# Side-chain swaps in a minibinder against pseudoazurin

The target was pseudoazurin from Pseudomonadota: MNRTRNAAGRLVRLLCVGTMAVAGAQAAQADDIRIRMLDTSASGPLAFQPGFVKAKVGDTVIFEPTPNGGHSSVSLLVPPGAHAWSGEADTALRVKLEAEGVYLYACAAHERMGMVGVIQVGTPVNLAAAQAMAKKTSATFVMNKDRFTQALAQVK

The starting design was a 74-residue minibinder: QKIFKVKSGEERAIFIALMAAAGRKEFTYIDADGKIRTVTFIPDKASLDDFEKVLREEGLDALLELIKEIKAAQ

The predicted pose of the binder on its target:
């Protein structure tokens, strides 16, 4: 006659299950940030728009190409703890921002034409390295030569 | 007058950049789908000699001929 003892064991398990009600964890809100890859813009030809983004750890950047422009996004520099990326031409790309610092990126096909951009995530812990890489990369530009300088001037 | 025909999106983007480097404010071309397009923007005049070097390194022969014509007309 162990039916009542089995019922008591089932009741105890049901009570434990009842205490596992949820975690609607209220994480800090993560944002999706859209960066368009354009043939022409107010800042000249071959642009990421916006060319500078300030974001938080956990945000996602979405690179959206103009169709058939040959545009891509490839990281040139990421802070410690982030992953580099290399998107395909004419394909939208989502990049999760995993670490604080300054991220530099370019269109693979149009880098020498100054098609570049900057993302700041939280504290710019690698700013000196980003400035050095931006200076080195900008020396190869044949147009839009001030884009990195203008974007990095917005880093605080 | 001959309207430049682009063969791909990559060639289109570089053609647009070349027009900007040449100081053009408005220009017309035939896209890869055969449609006539007009582009207007603020030019970012740049060294055509430096641009020609990039076109030669990329093997963009139609654009290389175009930039030579632009330079000769200046």
């Amino acid at each position: 006659m162990n039916r009542t003892r089995n019922a008591a064991g089932r009741l105890v398990r049901l009570l434990c299950v009842g205490t596992m009600a949820v975690a609607g964890a209220q994480a800090a809100q993560a944002d999706d940030i859209r960066i368009r890859m354009l043939d022409t813009s107010a800042s000249g030809p071959l642009a990421f728009q916006p060319g500078f983004v300030k974001a938080k750890v956990g945000d996602t950047v979405i690179f959206e190409p103009t169709p058939n422009g040959g545009h891509s996004s490839v990281s040139l520099l990421v802070p410690p703890g982030a992953h580099a990326w290399s998107g395909e031409a004419d394909t939208a790309l989502r990049v999760k921002l995993e670490a604080e610092g300054v991220y530099l990126y370019a269109c693979a096909a149009h880098e020498r034409m100054g098609m570049v951009g900057v993302i700041q995530v939280g504290t710019p812990v690698n700013l000196a390295a980003a400035q050095a890489m931006a200076k080195k990369t900008s020396a190869t530009f044949v147009m839009n030569k001030d884009r990195f300088t203008q974007a990095l001037a917005q880093v605080k | 007058q001959k309207i430049f025909k682009v063969k791909s999106g990559e060639e289109r983007a570089i053609f647009i950049a070349l027009m900007a480097a040449a100081g053009r404010k408005e220009f017309t071309y035939i896209d890869a789908d055969g449609k006539i397009r007009t582009v207007t923007f603020i030019p970012d005049k740049a060294s055509l000699d430096d641009f020609e070097k990039v076109l030669r390194e990329e093997g963009l022969d139609a654009l290389l001929e175009l930039i030579k014509e632009i330079k000769a007309a200046q």

The site lay entirely on target loops. It combined a hydrophobic patch (P45, L46, M113, V142 and M143) with polar and charged residues, including D39, T40, N68, H110 and R112. The binder met this surface with helix 1, helix 2 and a loop. All structures and outcomes here were computed rather than measured, so each change in binding reflects how a predicted interface was rated.

## Round 1: I16->H

Basically, I16->H pushed predicted binding upward. On binder helix 1, the isoleucine had rested against target D39. Histidine kept that contact and added a hydrogen bond to target T40, while binder A13 settled against target G69. A side chain able to bond with the threonine plausibly suited this polar edge of the site, and the variant became the running best.

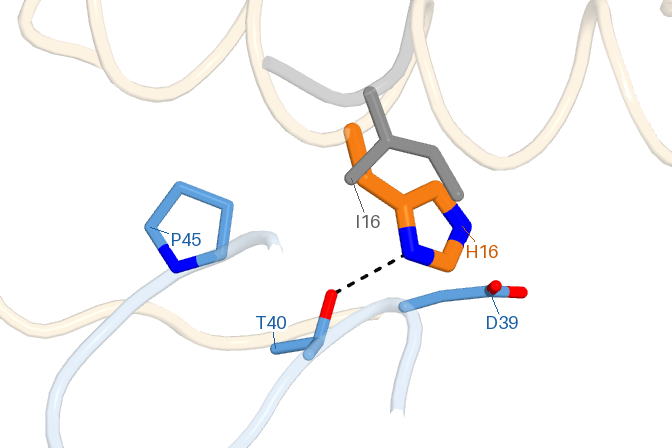
Binder I16->H, with the old side chain in gray, the new one in orange, and target D39, T40 and P45 in blue. Each close-up shows one of several predicted models, with close polar atoms joined by dashes; the description keeps to bonds found in a majority of the models.

## Round 2: E58->K

The predicted outcome of E58->K was a more stable complex. The glutamate on binder helix 2 had formed a salt bridge with target R112, whereas lysine hydrogen-bonded to the backbone of target A109. Binder A13 lost touch with target G69, as did binder V54 with target R112. Lysine is long enough to reach a backbone carbonyl, but the contacts did not make clear why this trade paid off. K58 was carried forward.

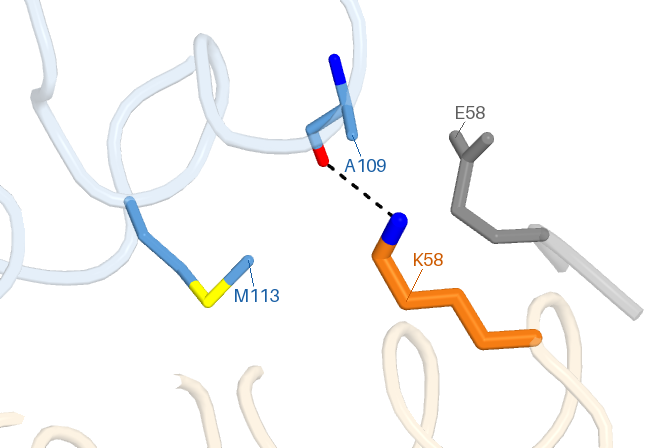
Binder E58->K near target A109 and M113, with the old binder laid onto the new pose.

## Round 3: H16->I

With H16->I set against the running best, the advantage in modelled binding went to the running best. Isoleucine leaned on target D39 but could not keep the hydrogen bond to target T40. Binder V54 regained its contact with target R112, apparently too little to compensate. This agreed with round 1, and H16 stayed.

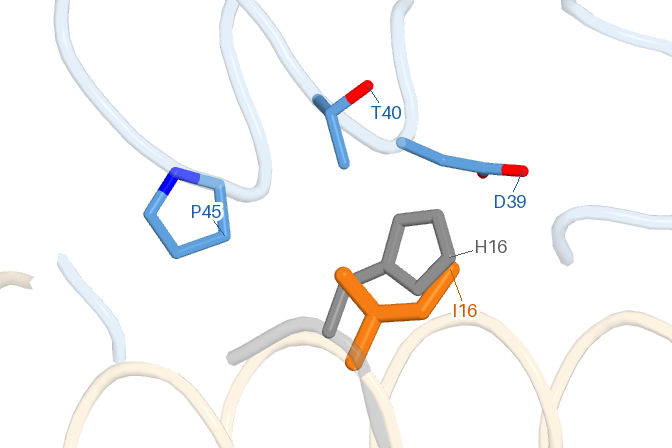
Binder H16->I beside target D39, T40 and P45.

## Round 4: I14->T

For the I14->T variant, the interface was predicted to bind better. On binder helix 1, I14 had lain against target H110 and M113. Threonine preserved the methionine contact and hydrogen-bonded to the histidine, although a backbone bond between binder E10 and target N68 disappeared. With both a methyl and a hydroxyl, threonine probably matched this half-greasy, half-polar spot more closely. T14 joined the running best.

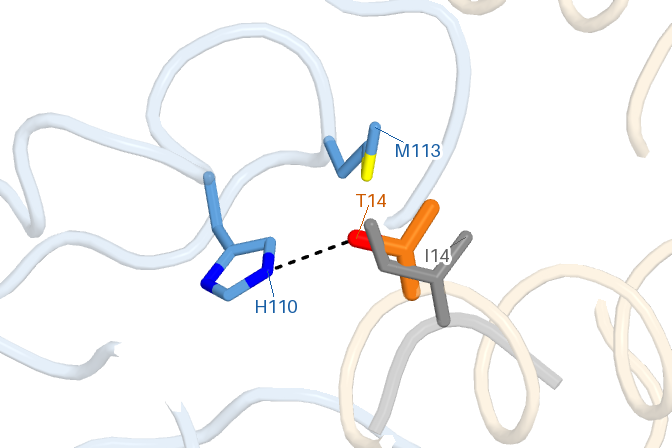
Binder I14->T beside target H110 and M113.

## Round 5: E10->L

The E10->L variant probably bound far worse, going by the prediction. The glutamate on binder helix 1 had sat against target A109. Leucine contacted target H110 instead, and binder H16 lost its hydrogen bond to target T40. A branched hydrocarbon next to H110 may have shifted the way the helix sat. E10 was retained.

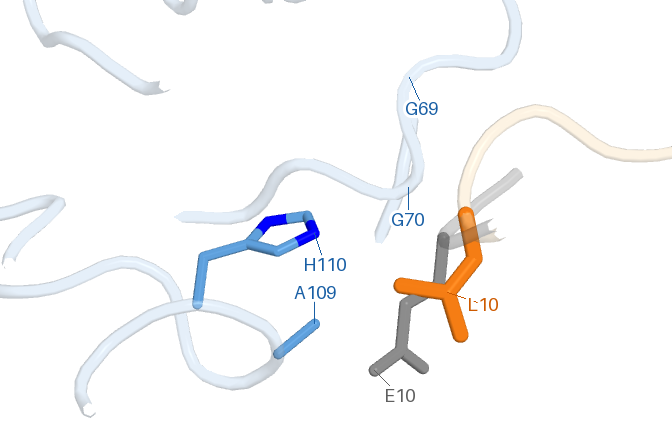
Binder E10->L with target G69, G70, A109 and H110.

## Round 6: E57->K

Basically, E57->K sent computed binding sharply downward. E57 on binder helix 2 had made a salt bridge with target R112, and lysine found no lasting partner on the target. With binder position 58 already a lysine, the swap removed the remaining acidic partner of that arginine and brought in a like charge, which likely explained the large penalty. E57 stayed.

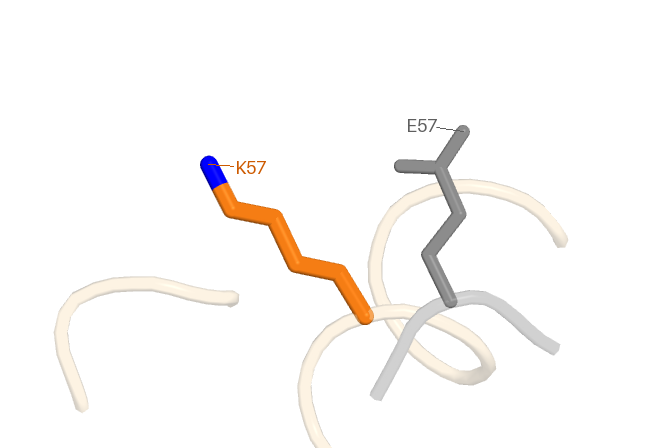
Binder E57->K, with the old binder laid onto the new pose and no target residue near enough to draw.

## Round 7: F41->V

The outcome of F41->V was a large predicted stabilization of the complex. In the binder loop, phenylalanine had only grazed target T40, while valine nestled against it. The gain came even though binder H16 lost its hydrogen bond to that same threonine. A compact side chain may have let the loop seat better than the aromatic ring had. V41 was carried forward.

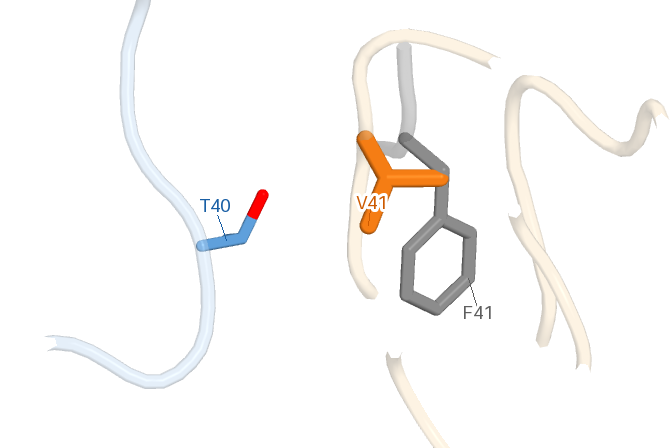
Binder F41->V next to target T40.

## Round 8: A20->L

Between A20->L and the running best, predicted binding favored the running best by a wide margin. The alanine on binder helix 1 had fitted against target P45, but the leucine could not be placed with confidence. There may have been room for little more than a methyl group, though the uncertain structure could not confirm a clash. A20 was kept.

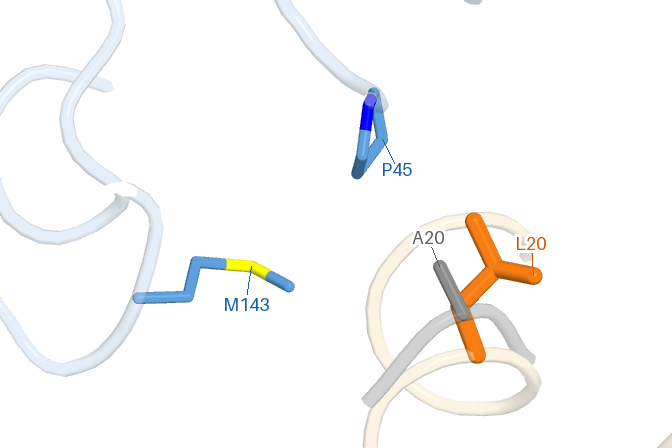
Binder A20->L with target P45 and M143.

## Round 9: R12->T

For the R12->T variant, the modelled interface bound worse. From binder helix 1, arginine had formed a salt bridge with target D39 and a hydrogen bond to the backbone of target P67. Threonine merely brushed D39, presumably lacking both the charge and the reach for those interactions. R12 remained.

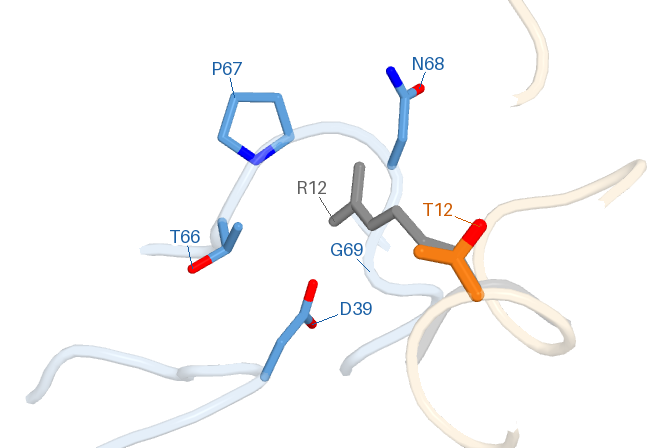
Binder R12->T with target D39, T66, P67, N68 and G69.

## Round 10: H16->I + A32->I

The H16->I + A32->I variant was expected to bind better. Binder position 16 touched target D39 both before and after. In a binder loop, A32 had had no consistent target contact, whereas I32 just reached target N68. Binder F51 also gained a contact with target V142.

Unlike in round 3, the histidine had no bond to target T40 left to lose, which may have made it cheaper to replace. Neither swap was tested alone in this background, so the credit belonged to the pair, and both were carried forward.

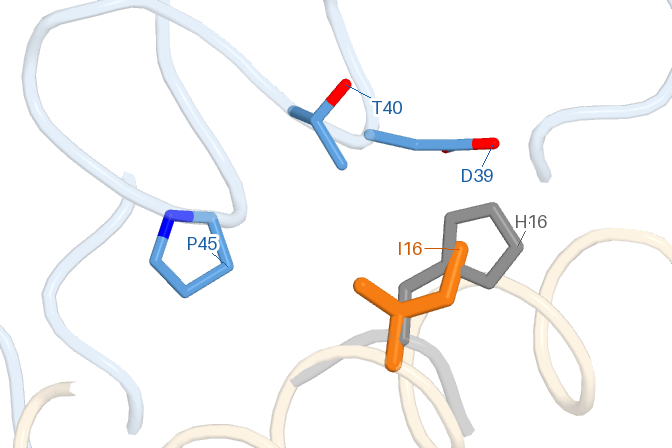
Binder H16->I, one swap of the pair, beside target D39, T40 and P45.

## Round 11: A46->V

Basically, A46->V moved predicted binding almost nowhere. The alanine in the binder loop had skimmed target V142 and M143. Valine sat more firmly on M143, but binder F51 came away from target V142. One hydrophobic contact seemed to have been traded for another, and the running best kept A46.

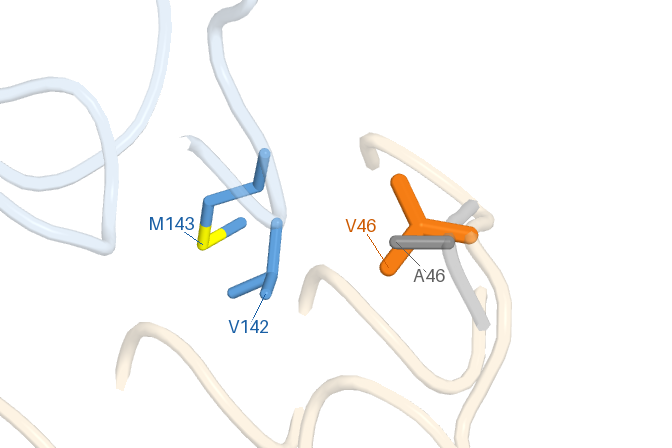
Binder A46->V beside target V142 and M143.

## Round 12: T14->N + D44->W

The computed outcome of T14->N + D44->W was a much less stable complex. Binder T14 had hydrogen-bonded to target H110 and rested on target M113, and asparagine made only glancing contact with either. In the binder loop, D44 had touched target M143 and bonded to the backbone of target N144. Tryptophan spread across target G44, P45, M143 and N144 without that bond.

Elsewhere, binder R12 and A13 picked up packing against target N68 and H110, respectively, while binder K58 left target M113. The added packing apparently failed to make up for the lost hydrogen bonds, but the damage could not be assigned to either swap. Both were dropped.

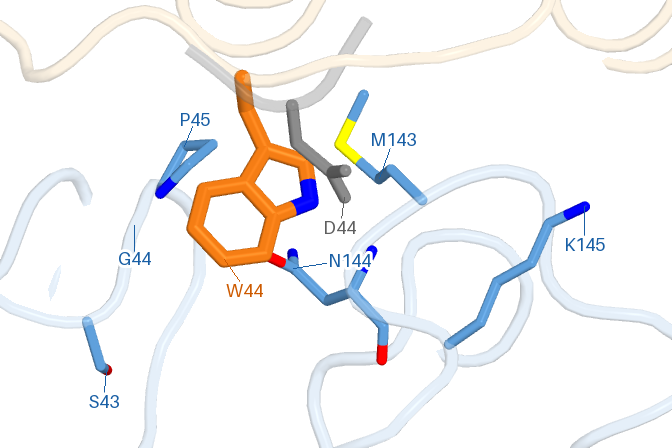
Binder D44->W, one swap of the pair, with target S43, G44, P45, M143, N144 and K145.

## Round 13: I42->P

I42->P versus the running best was roughly a tie in predicted binding. Isoleucine in the binder loop had contacted target A42, and proline met target G44 instead. Binder I16 gained a contact with target T40, and binder V41 with target G44. The loop seemed to tolerate a more rigid residue without profiting from it, so I42 stayed.

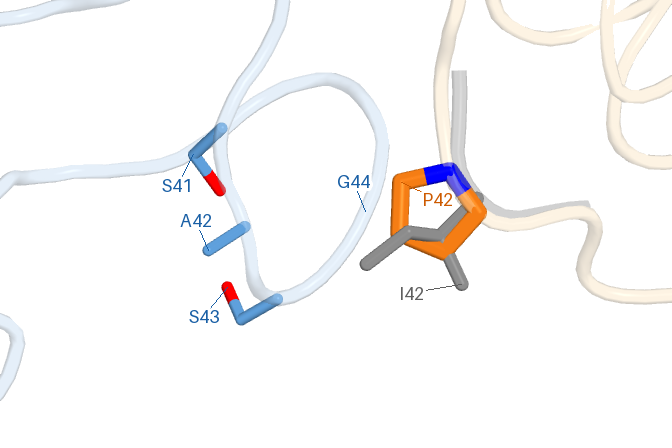
Binder I42->P alongside target S41, A42, S43 and G44.

## Round 14: D44->N

For the D44->N variant, the interface was predicted to bind much as before. Asparagine kept the contact with target M143, added target P45, and hydrogen-bonded to target N144, whose backbone the aspartate had engaged. Binder F51 lost its contact with target M143. The tie suggested that a negative charge was dispensable here when hydrogen bonding survived. D44 was retained.

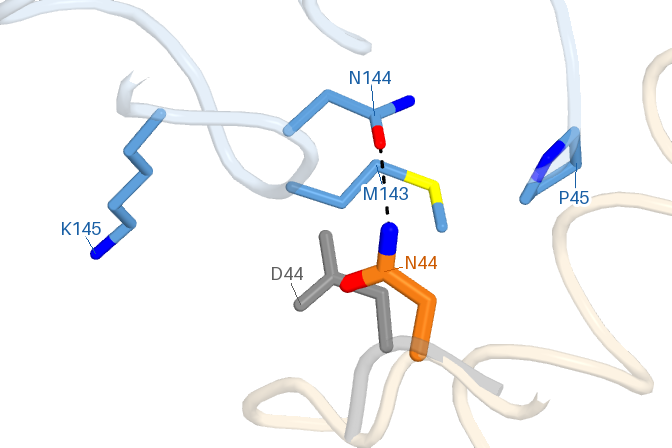
Binder D44->N with target P45, M143, N144 and K145.

## Round 15: I16->A

The I16->A variant probably bound worse, according to the model. Isoleucine had pressed against target D39, while alanine only lightly touched target D39, T40 and P45. Binder A13 and I42 gained contacts with target D39 and G44, respectively, but binder F51 lost target V142. Position 16 appeared to need more bulk than a methyl group, and I16 stayed.

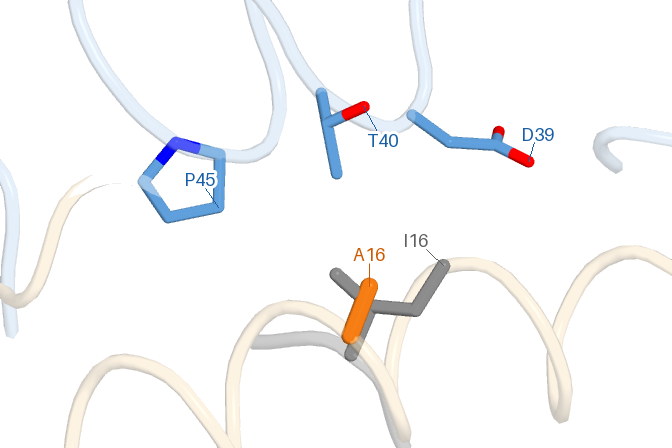
Binder I16->A beside target D39, T40 and P45.

## Round 16: G9->Y

Basically, G9->Y drove expected binding far downward. The glycine on binder helix 1 had made a backbone-to-backbone hydrogen bond with target N68, and the tyrosine had no reliable modelled position. Such a bond requires a close approach, which a large ring could plausibly have blocked. G9 was kept.

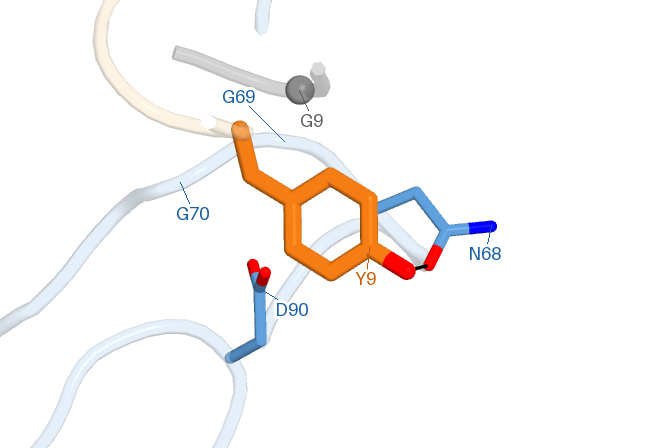
Binder G9->Y with target N68, G69, G70 and D90.

## Round 17: K58->E

The predicted outcome of K58->E was an essentially unchanged complex stability. Lysine had bonded to the backbone of target A109 and lain against target M113. Glutamate restored the salt bridge with target R112, while binder F51 lost contact with target M143. The advantage lysine had shown in round 2 thus seemed to depend on the surrounding sequence. K58 remained in the running best.

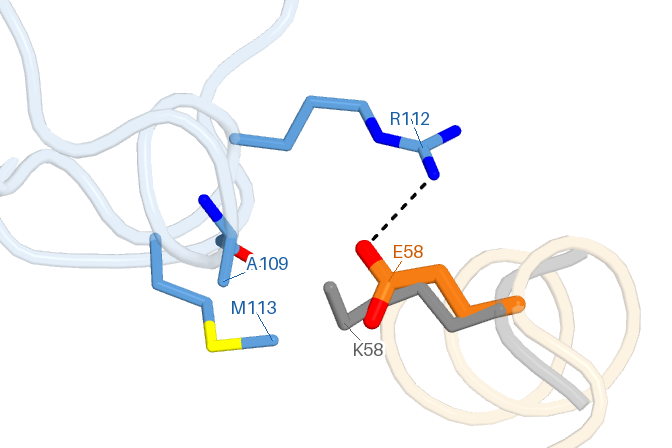
Binder K58->E with target A109, R112 and M113.

## The overall best: I14->T + A32->I + F41->V + E58->K

The best design was the one from round 10. It had a confidently modelled interface and was predicted to bind far better than the start. Position 16 ended as the isoleucine it had begun with.

Its sequence was: QKIFKVKSGEERATFIALMAAAGRKEFTYIDIDGKIRTVTVIPDKASLDDFEKVLREKGLDALLELIKEIKAAQ

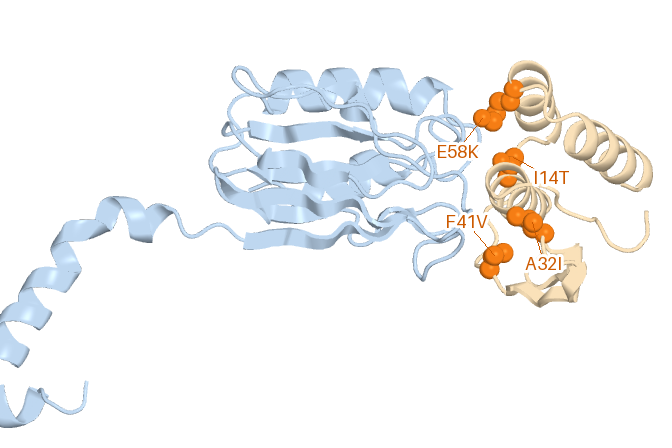
The whole final complex, with the target in pale blue, the binder in pale orange, and side chains that differ from the start as orange spheres.

## What this target wants from a binder

On binder helix 1, the predictions favored small residues at the close approaches, with G9 against target N68 and A20 against target P45. They also favored a long, positive R12 for target D39 and the nearby backbone, and T14 to pair with target H110 while touching M113. Binder position 10 did much better as glutamate than as leucine. Position 16 benefited from some bulk against target D39, and histidine came out ahead when it could bond to target T40.

In the binder loop, the predictions favored a compact V41 on target T40 and accepted either aspartate or asparagine at position 44 for bonding to target N144. On helix 2, they strongly favored an acidic E57 opposite target R112, while position 58 ultimately accepted either charge. Binder A17, F51 and V54 covered the hydrophobic patch, though they were never varied, and positions 42 and 46 each tolerated a swap.

Going by these predictions, the things to avoid were bulky side chains at binder positions 9, 20 and 41, shortening R12 or I16, putting leucine at position 10, and reversing the charge at position 57.